Biochemist: The target is histone deacetylase complex subunit SAP18 from Cafeteria roenbergensis: MAAEPVDRLKVTPTLLRTFVWAGAADLTTSRYDRAPSRLPEGEVHLHVWSDATLRELAELVKAVCSSARQRAAVLHMSLAYPDRTGRFKLRAIGSPAAASAEEADSATLASVGYEAGDMLDVRVELVSGTPA

The starting minibinder is: SKIEEISKELSPPPVVIGKGSPEEELFALKEIADKILKAIEKLFKDPEEKEKYKKAIEKSAEEQKKKIEELKKRLQ

Backbone model:
């Protein structure tokens, strides 16, 4: 995949429906495994370009979620998209730390296979032993 | 410093909390487009370049507006 940077002065960003929550990792998929008329709670709307990095997504989430701003927070990110049966599948794309600006956070939505219409799941975890 | 200024002016757009209606999404699109237009005004001094970039953003916003309106039809 040849990912060229987007000229952000010529293209408006697109909507990324994002669901921010905290809880046990094994509950992630079941939050979407409900009747087709319901999506999980915690919906926020991010407006992003496809060259947005996981770090940029983390900063957007931190802007609207106070628990995501804690130094000990890790933001586990997955793309959520329907399969051929209409059930949602979740695919992990990274887990940036709230406080980190590491090089691994530089993966982009395009580089992880984002397609228009995909949604983002963000599970906020407070990691023990990392005091604020 | 120009790179940092561009980054601050364009990134990230405001977040709309909650379930967005098509009307809320159209409003957010307008707010985002206005922010980009303001950044163009600040970053370019040549009127021809400003107009070129403004037209590109206006075209992109209009195309996105059509997509949001198509989604509205499918939900109703």
């Amino acid at each position: 995949m040849a990912a060229e940077p987007v000229d952000r002065l010529k293209v408006t960003p697109t909507l990324l429906r994002t669901f921010v929550w905290a809880g046990a990792a094994d509950l992630t998929t079941s939050r979407y495994d409900r009747a087709p008329s319901r999506l999980p709670e915690g919906e926020v709307h991010l407006h992003v370009w496809s060259d947005a990095t996981l770090r940029e997504l983390a900063e957007l989430v931190k802007a609207v979620c106070s628990s995501a701003r804690q130094r000990a927070a890790v933001l586990h990110m997955s793309l959520a998209y329907p399969d051929r049966t209409g059930r949602f599948k979740l695919r992990a794309i990274g887990s940036p730390a709230a406080a980190s600006a590491e090089e691994a956070d530089s993966a982009t939505l395009a580089s992880v296979g984002y397609e228009a219409g995909d949604m983002l799941d963000v599970r906020v975890e407070l990691v023990s032993g990392t005091p604020a | 410093s120009k790179i940092e200024e561009i980054s601050k002016e364009l990134s990230p757009p405001p977040v709309v909390i909650g379930k967005g209606s098509p009307e809320e999404e159209l409003f957010a699109l307008k707010e985002i487009a206005d922010k980009i237009l303001k950044a163009i005004e600040k970053l370019f001094k040549d009127p021809e370049e400003k107009e070129k970039y403004k037209k590109a953003i206006e075209k992109s916003a209009e195309e996105q507006k059509k997509k949001i309106e198509e989604l509205k039809k499918r939900l109703q």

Structural biologist: Every structure and binding outcome here is predicted by a model, not measured.

Biochemist: Is binding lower or higher after the binder substitutions Val16Thr, Glu25Lys and Leu43Thr?

Structural biologist: Lower, the model predicts. Originally, Val16 pairs backbones with target His45, Glu25 rests against target Leu15, and Leu43 grazes target Leu9. This candidate cannot be placed reliably, so the cause is unclear.

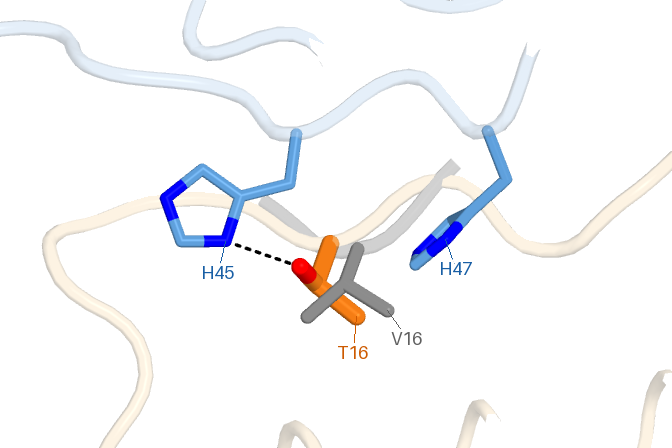
Val16Thr near target His45 and His47, with the old side chain gray, the new orange and target residues blue. The close-ups each come from a single predicted structure, whose polar contacts are dashed; only those that persist from model to model count as bonds in the text.

Biochemist: With Leu29Thr and Tyr53Phe, would binding get stronger?

Structural biologist: No, it is predicted to weaken sharply. In the parent sequence, helical residues Leu29 and Tyr53 cover a target loop, at Thr12 and at Leu9 and Lys10 respectively. No dependable pose emerges to show which substitution matters.

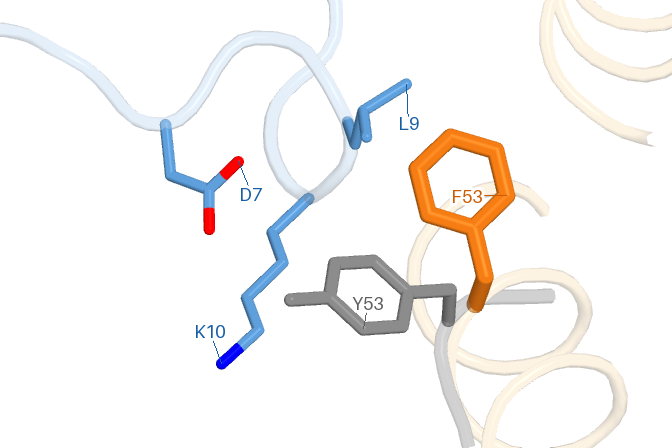
Tyr53Phe, overlaid on the earlier pose, with target Asp7, Leu9 and Lys10.

Biochemist: Do Ser7Arg and Ser11Gly leave binding better or worse?

Structural biologist: Far better, by prediction. Neither serine holds a steady contact, nor does Gly11. Arg7 reaches from the first helix to form a salt bridge with target Glu56, despite the like-charged target Arg8 nearby. Binder Glu25 also gains hydrogen bonds to target His45 and His47. The bridge plausibly helps, though the substitutions arrive together. Both enter the parent sequence.

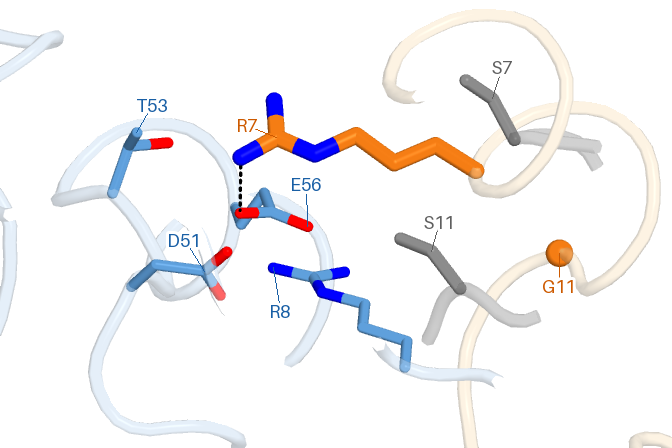
Ser7Arg and Ser11Gly, with target Arg8, Asp51, Thr53 and Glu56.

Biochemist: Is binding impaired by Val15His, Ile17Val and Phe44Asp?

Structural biologist: Yes, severely in the model. Binder Val15 nestles among target Leu46, Leu60 and Val64, whereas the more polar histidine meets only Ala63 and Val64. Val17 still reaches target Val64, but Asp44 gives up phenylalanine's contact with target Leu9. Losing hydrophobic cover probably hurts, and binder Gly18 also loses its backbone bond to target Glu43.

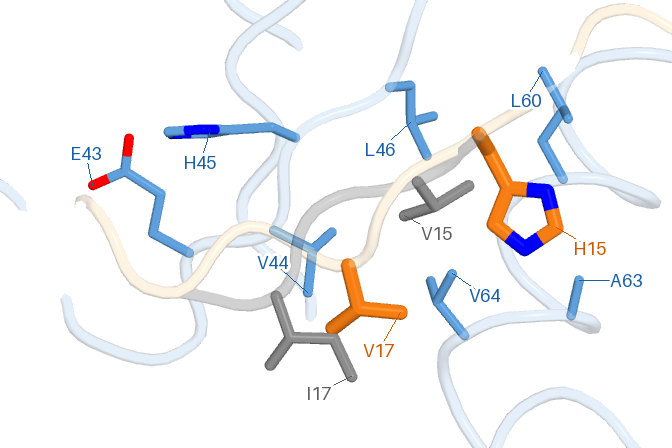
Val15His and Ile17Val, with target residues including Leu46, Leu60, Ala63 and Val64.

Biochemist: Do Gly18Trp and Tyr53Asn favour or disfavour binding?

Structural biologist: Neither; predicted binding is about equal. Trp18 keeps the backbone bond and adds packing against target Glu43 and His45. Asn53 still meets target Lys10 but loses tyrosine's contact with Leu9 and hydrogen bond to Asp7. Gain and loss may cancel. The parent sequence stays.

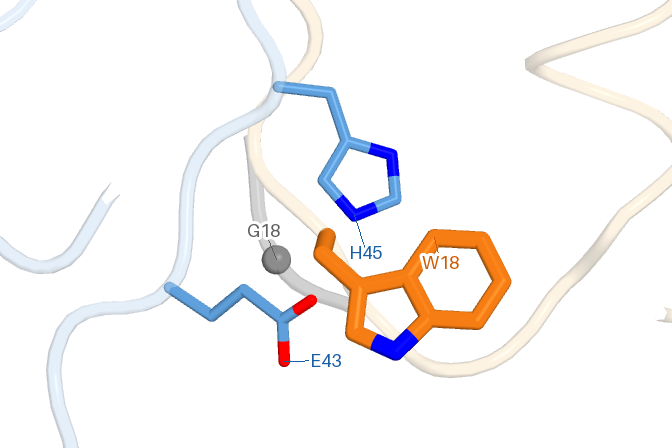
Gly18Trp beside target Glu43 and His45.

Biochemist: Is binding lower or higher after Ile36Tyr?

Structural biologist: Much lower, as computed. Ile36, in the binder's second helix, sits against target Leu9. A bulky tyrosine may not fit there, but without a trustworthy pose that remains an inference.

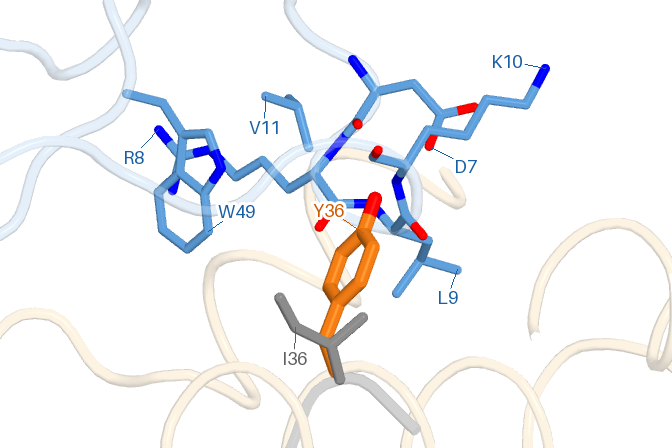
Ile36Tyr, overlaid on the earlier pose, with target Asp7 through Val11 and Trp49.

Biochemist: Would Ile6Phe, Leu10Asp and Tyr53Met strengthen binding?

Structural biologist: No, a steep decline is predicted. All three original residues touch target Leu9, and Leu10 also meets target Trp49. A charged aspartate seems ill suited to that greasy patch, but the pose is uncertain and no substitution is isolated.

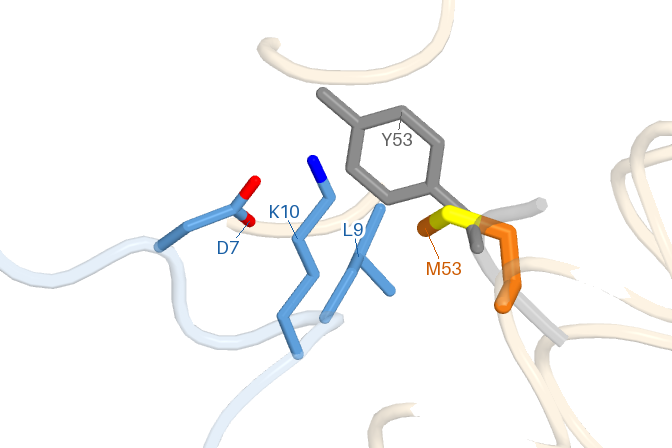
Tyr53Met with target Asp7, Leu9 and Lys10.

Biochemist: Is binding better or worse with Phe27Lys, Tyr53Arg and Lys72Tyr?

Structural biologist: Better, the model says. Arg53 replaces tyrosine's hydrogen bond to target Asp7 with a salt bridge, bonds to the backbone of target Leu9, and lies along target Lys10 despite their like charges. Position 27 has no steady contact either way, and Tyr72 only brushes target His45. Arginine is the likeliest contributor, though it isn't tested alone. All three carry forward.

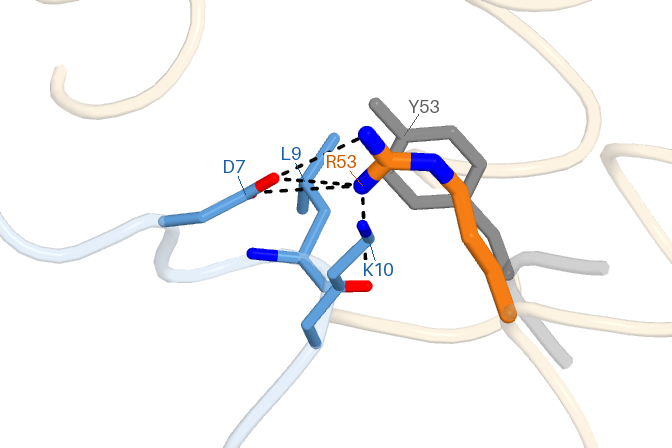
Tyr53Arg with target Asp7, Leu9 and Lys10.

Biochemist: Do Pro14Phe and Gln64Arg impair binding?

Structural biologist: Yes, predicted binding suffers greatly. Phe14 meets target Leu60, while binder Val15 loses that contact and Gly18 loses its backbone bond to target Glu43. Arg64 touches target Thr14, as glutamine does. Replacing the rigid proline may unsettle the binder's loop.

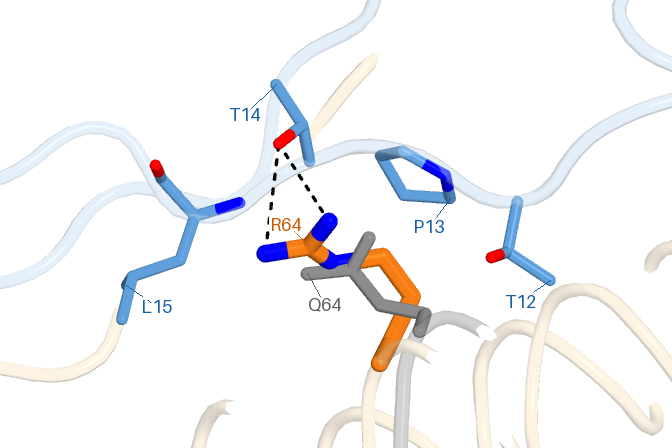
Gln64Arg with target Thr12, Pro13, Thr14 and Leu15.

Biochemist: Does Lys19Ile favour or disfavour binding?

Structural biologist: It favours binding in the prediction. The loop lysine only skims target Glu43 and His45, while isoleucine settles against Glu43. Binder Pro13 also regains contact with target Trp49, though Ile32 loses it. Packing seems more useful here than an opposite charge that forms no bridge. Ile19 joins the parent sequence.

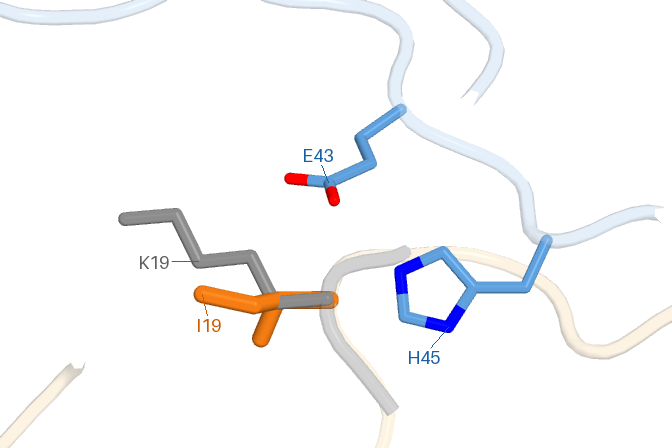
Lys19Ile beside target Glu43 and His45.

Biochemist: Is binding lower or higher after Glu25Tyr?

Structural biologist: Far lower, by the model. Glu25 hydrogen-bonds to target His45 and His47. Tyrosine touches His47 and bonds to the backbone of target Leu15, but makes neither histidine bond, which probably explains the drop. Binder Pro14 also loses its backbone bond to His47.

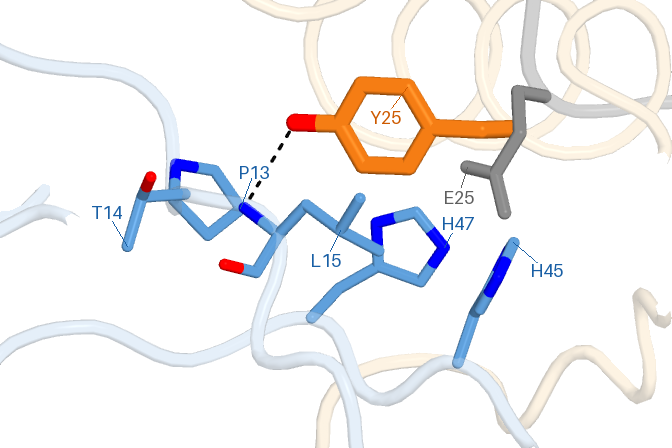
Glu25Tyr with target Pro13, Thr14, Leu15, His45 and His47.

Biochemist: With Glu25Leu and Arg53Lys, would binding get stronger?

Structural biologist: No, it is expected to weaken greatly. Leu25 keeps contact with target Leu15 and His45, but its side chain cannot hydrogen-bond. Lys53 retains the bridge to target Asp7 while losing arginine's contacts with Leu9 and Lys10. Either change could be responsible.

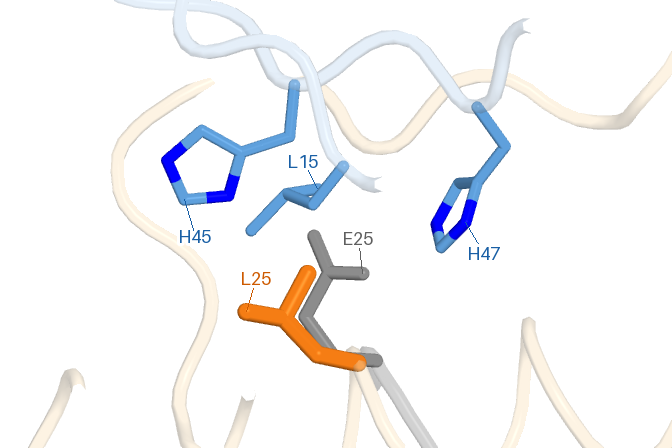
Glu25Leu with target Leu15, His45 and His47.

Biochemist: Does Glu25Leu alone leave binding better or worse?

Structural biologist: Far worse in the prediction, even with Arg53 intact. Leucine merely grazes the two target histidines, and binder Ile19 and Leu29 lose their contacts with target Glu43 and Thr12. Together with the tyrosine result, this suggests that glutamate's hydrogen bonds anchor the binder.

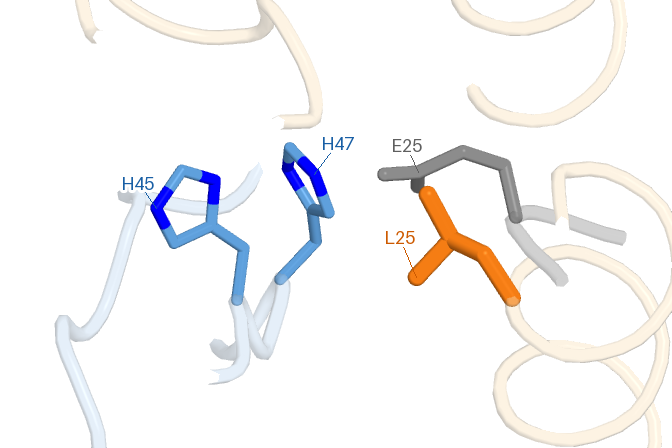
Glu25Leu, with the old binder overlaid on the new pose, near target His45 and His47.

Biochemist: Is binding impaired by Ile17Thr?

Structural biologist: Yes, the model finds it weaker. Both loop residues touch target Val64, so the contacts don't explain it. Perhaps the smaller, polar threonine covers that nonpolar surface less well.

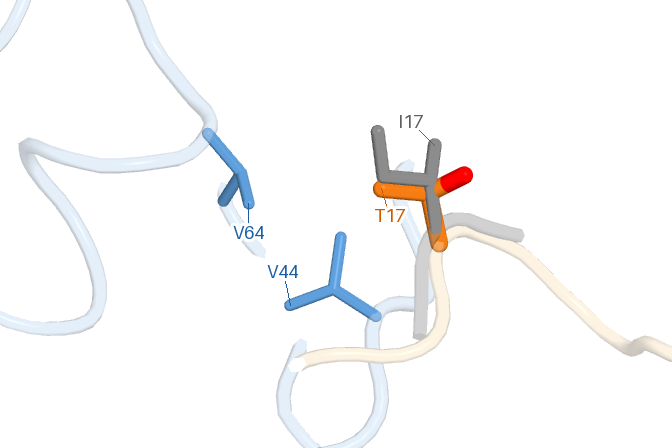
Ile17Thr with target Val44 and Val64.

Biochemist: Do Val15Ala and Phe44Tyr favour or disfavour binding?

Structural biologist: They disfavour it, as modelled. Alanine hardly reaches target Leu60 and loses valine's contacts with Leu46 and Val64, while Tyr44 still meets target Leu9. The underfilled hydrophobic patch is the likelier cause.

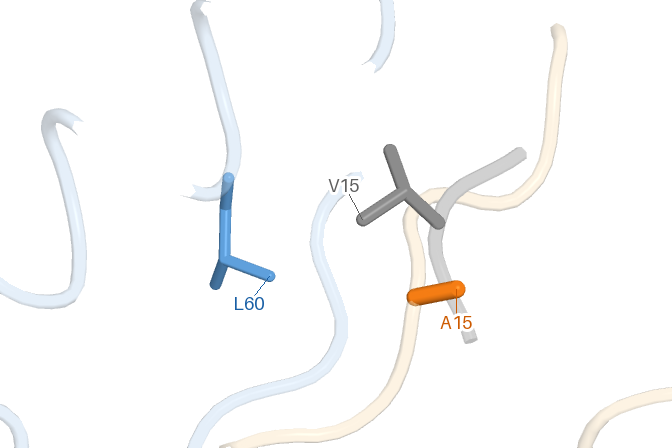
Val15Ala, with the old binder overlaid on the new pose, near target Leu60.

Biochemist: Is binding lower or higher after Ile6Ala, Pro13Ser and Ala61Ser?

Structural biologist: Lower, according to the prediction. Ser13 trades proline's packing against target His47 and Trp49 for a bond to the His47 backbone and contact with target Leu60. Ala6 still meets target Leu9, though binder Leu10 no longer does, and position 61 stays marginal. A looser loop may contribute, but nothing isolates it.

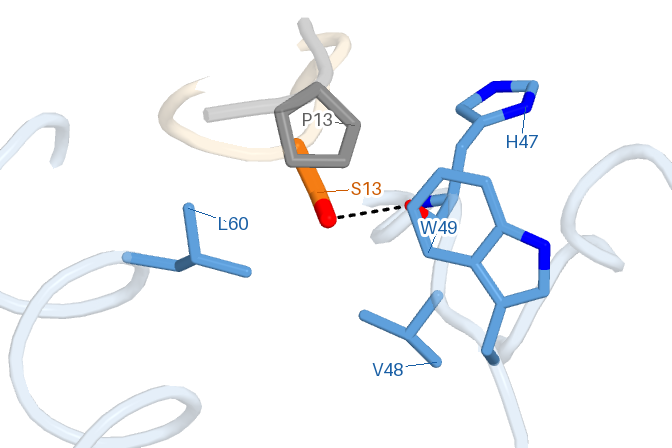
Pro13Ser with target His47, Val48, Trp49 and Leu60.

Biochemist: Which design comes out best overall?

Structural biologist: The one carrying Ser7Arg, Ser11Gly, Lys19Ile, Phe27Lys, Tyr53Arg and Lys72Tyr. It is predicted to bind far better than the start, with a confidently modelled interface: SKIEEIRKELGPPPVVIGIGSPEEELKALKEIADKILKAIEKLFKDPEEKEKRKKAIEKSAEEQKKKIEELYKRLQ

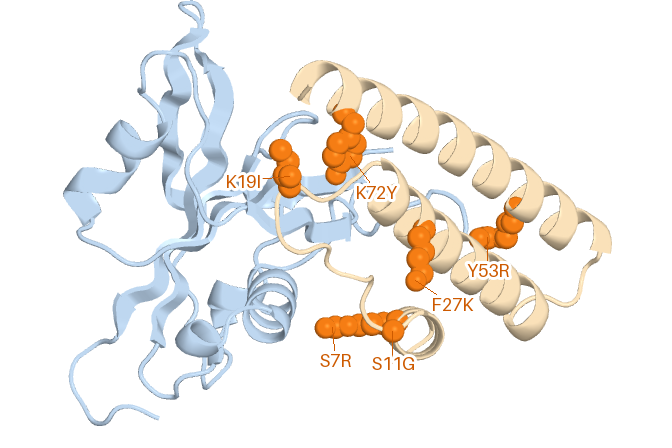
The final complex, with the target pale blue, the binder pale orange and substituted side chains as orange spheres.

Biochemist: What does this target want from a binder?

Structural biologist: The predictions favour a loop running along the target's strand, with backbone bonds from binder Pro14, Val16 and Gly18 to target His47, His45 and Glu43. That loop does best with prolines at 13 and 14 and branched hydrophobic side chains at 15, 17 and 19, with Val15 covering target Leu46, Leu60 and Val64.

They also favour nonpolar residues around target Leu9, supplied by binder Ile6, Leu10, Ile36, Phe44 and Ile57. The polar anchors are binder Glu25 for the two target histidines, Arg7 for target Glu56 and Arg53 for target Asp7, while binder Ser60 hydrogen-bonds to target Thr12.

The clearest predicted liabilities are leucine or tyrosine at binder position 25, tyrosine at 36 and threonine at 17. Evidence from combined substitutions also argues against replacing the prolines, shrinking Val15 or making it polar, and putting aspartate beside target Leu9.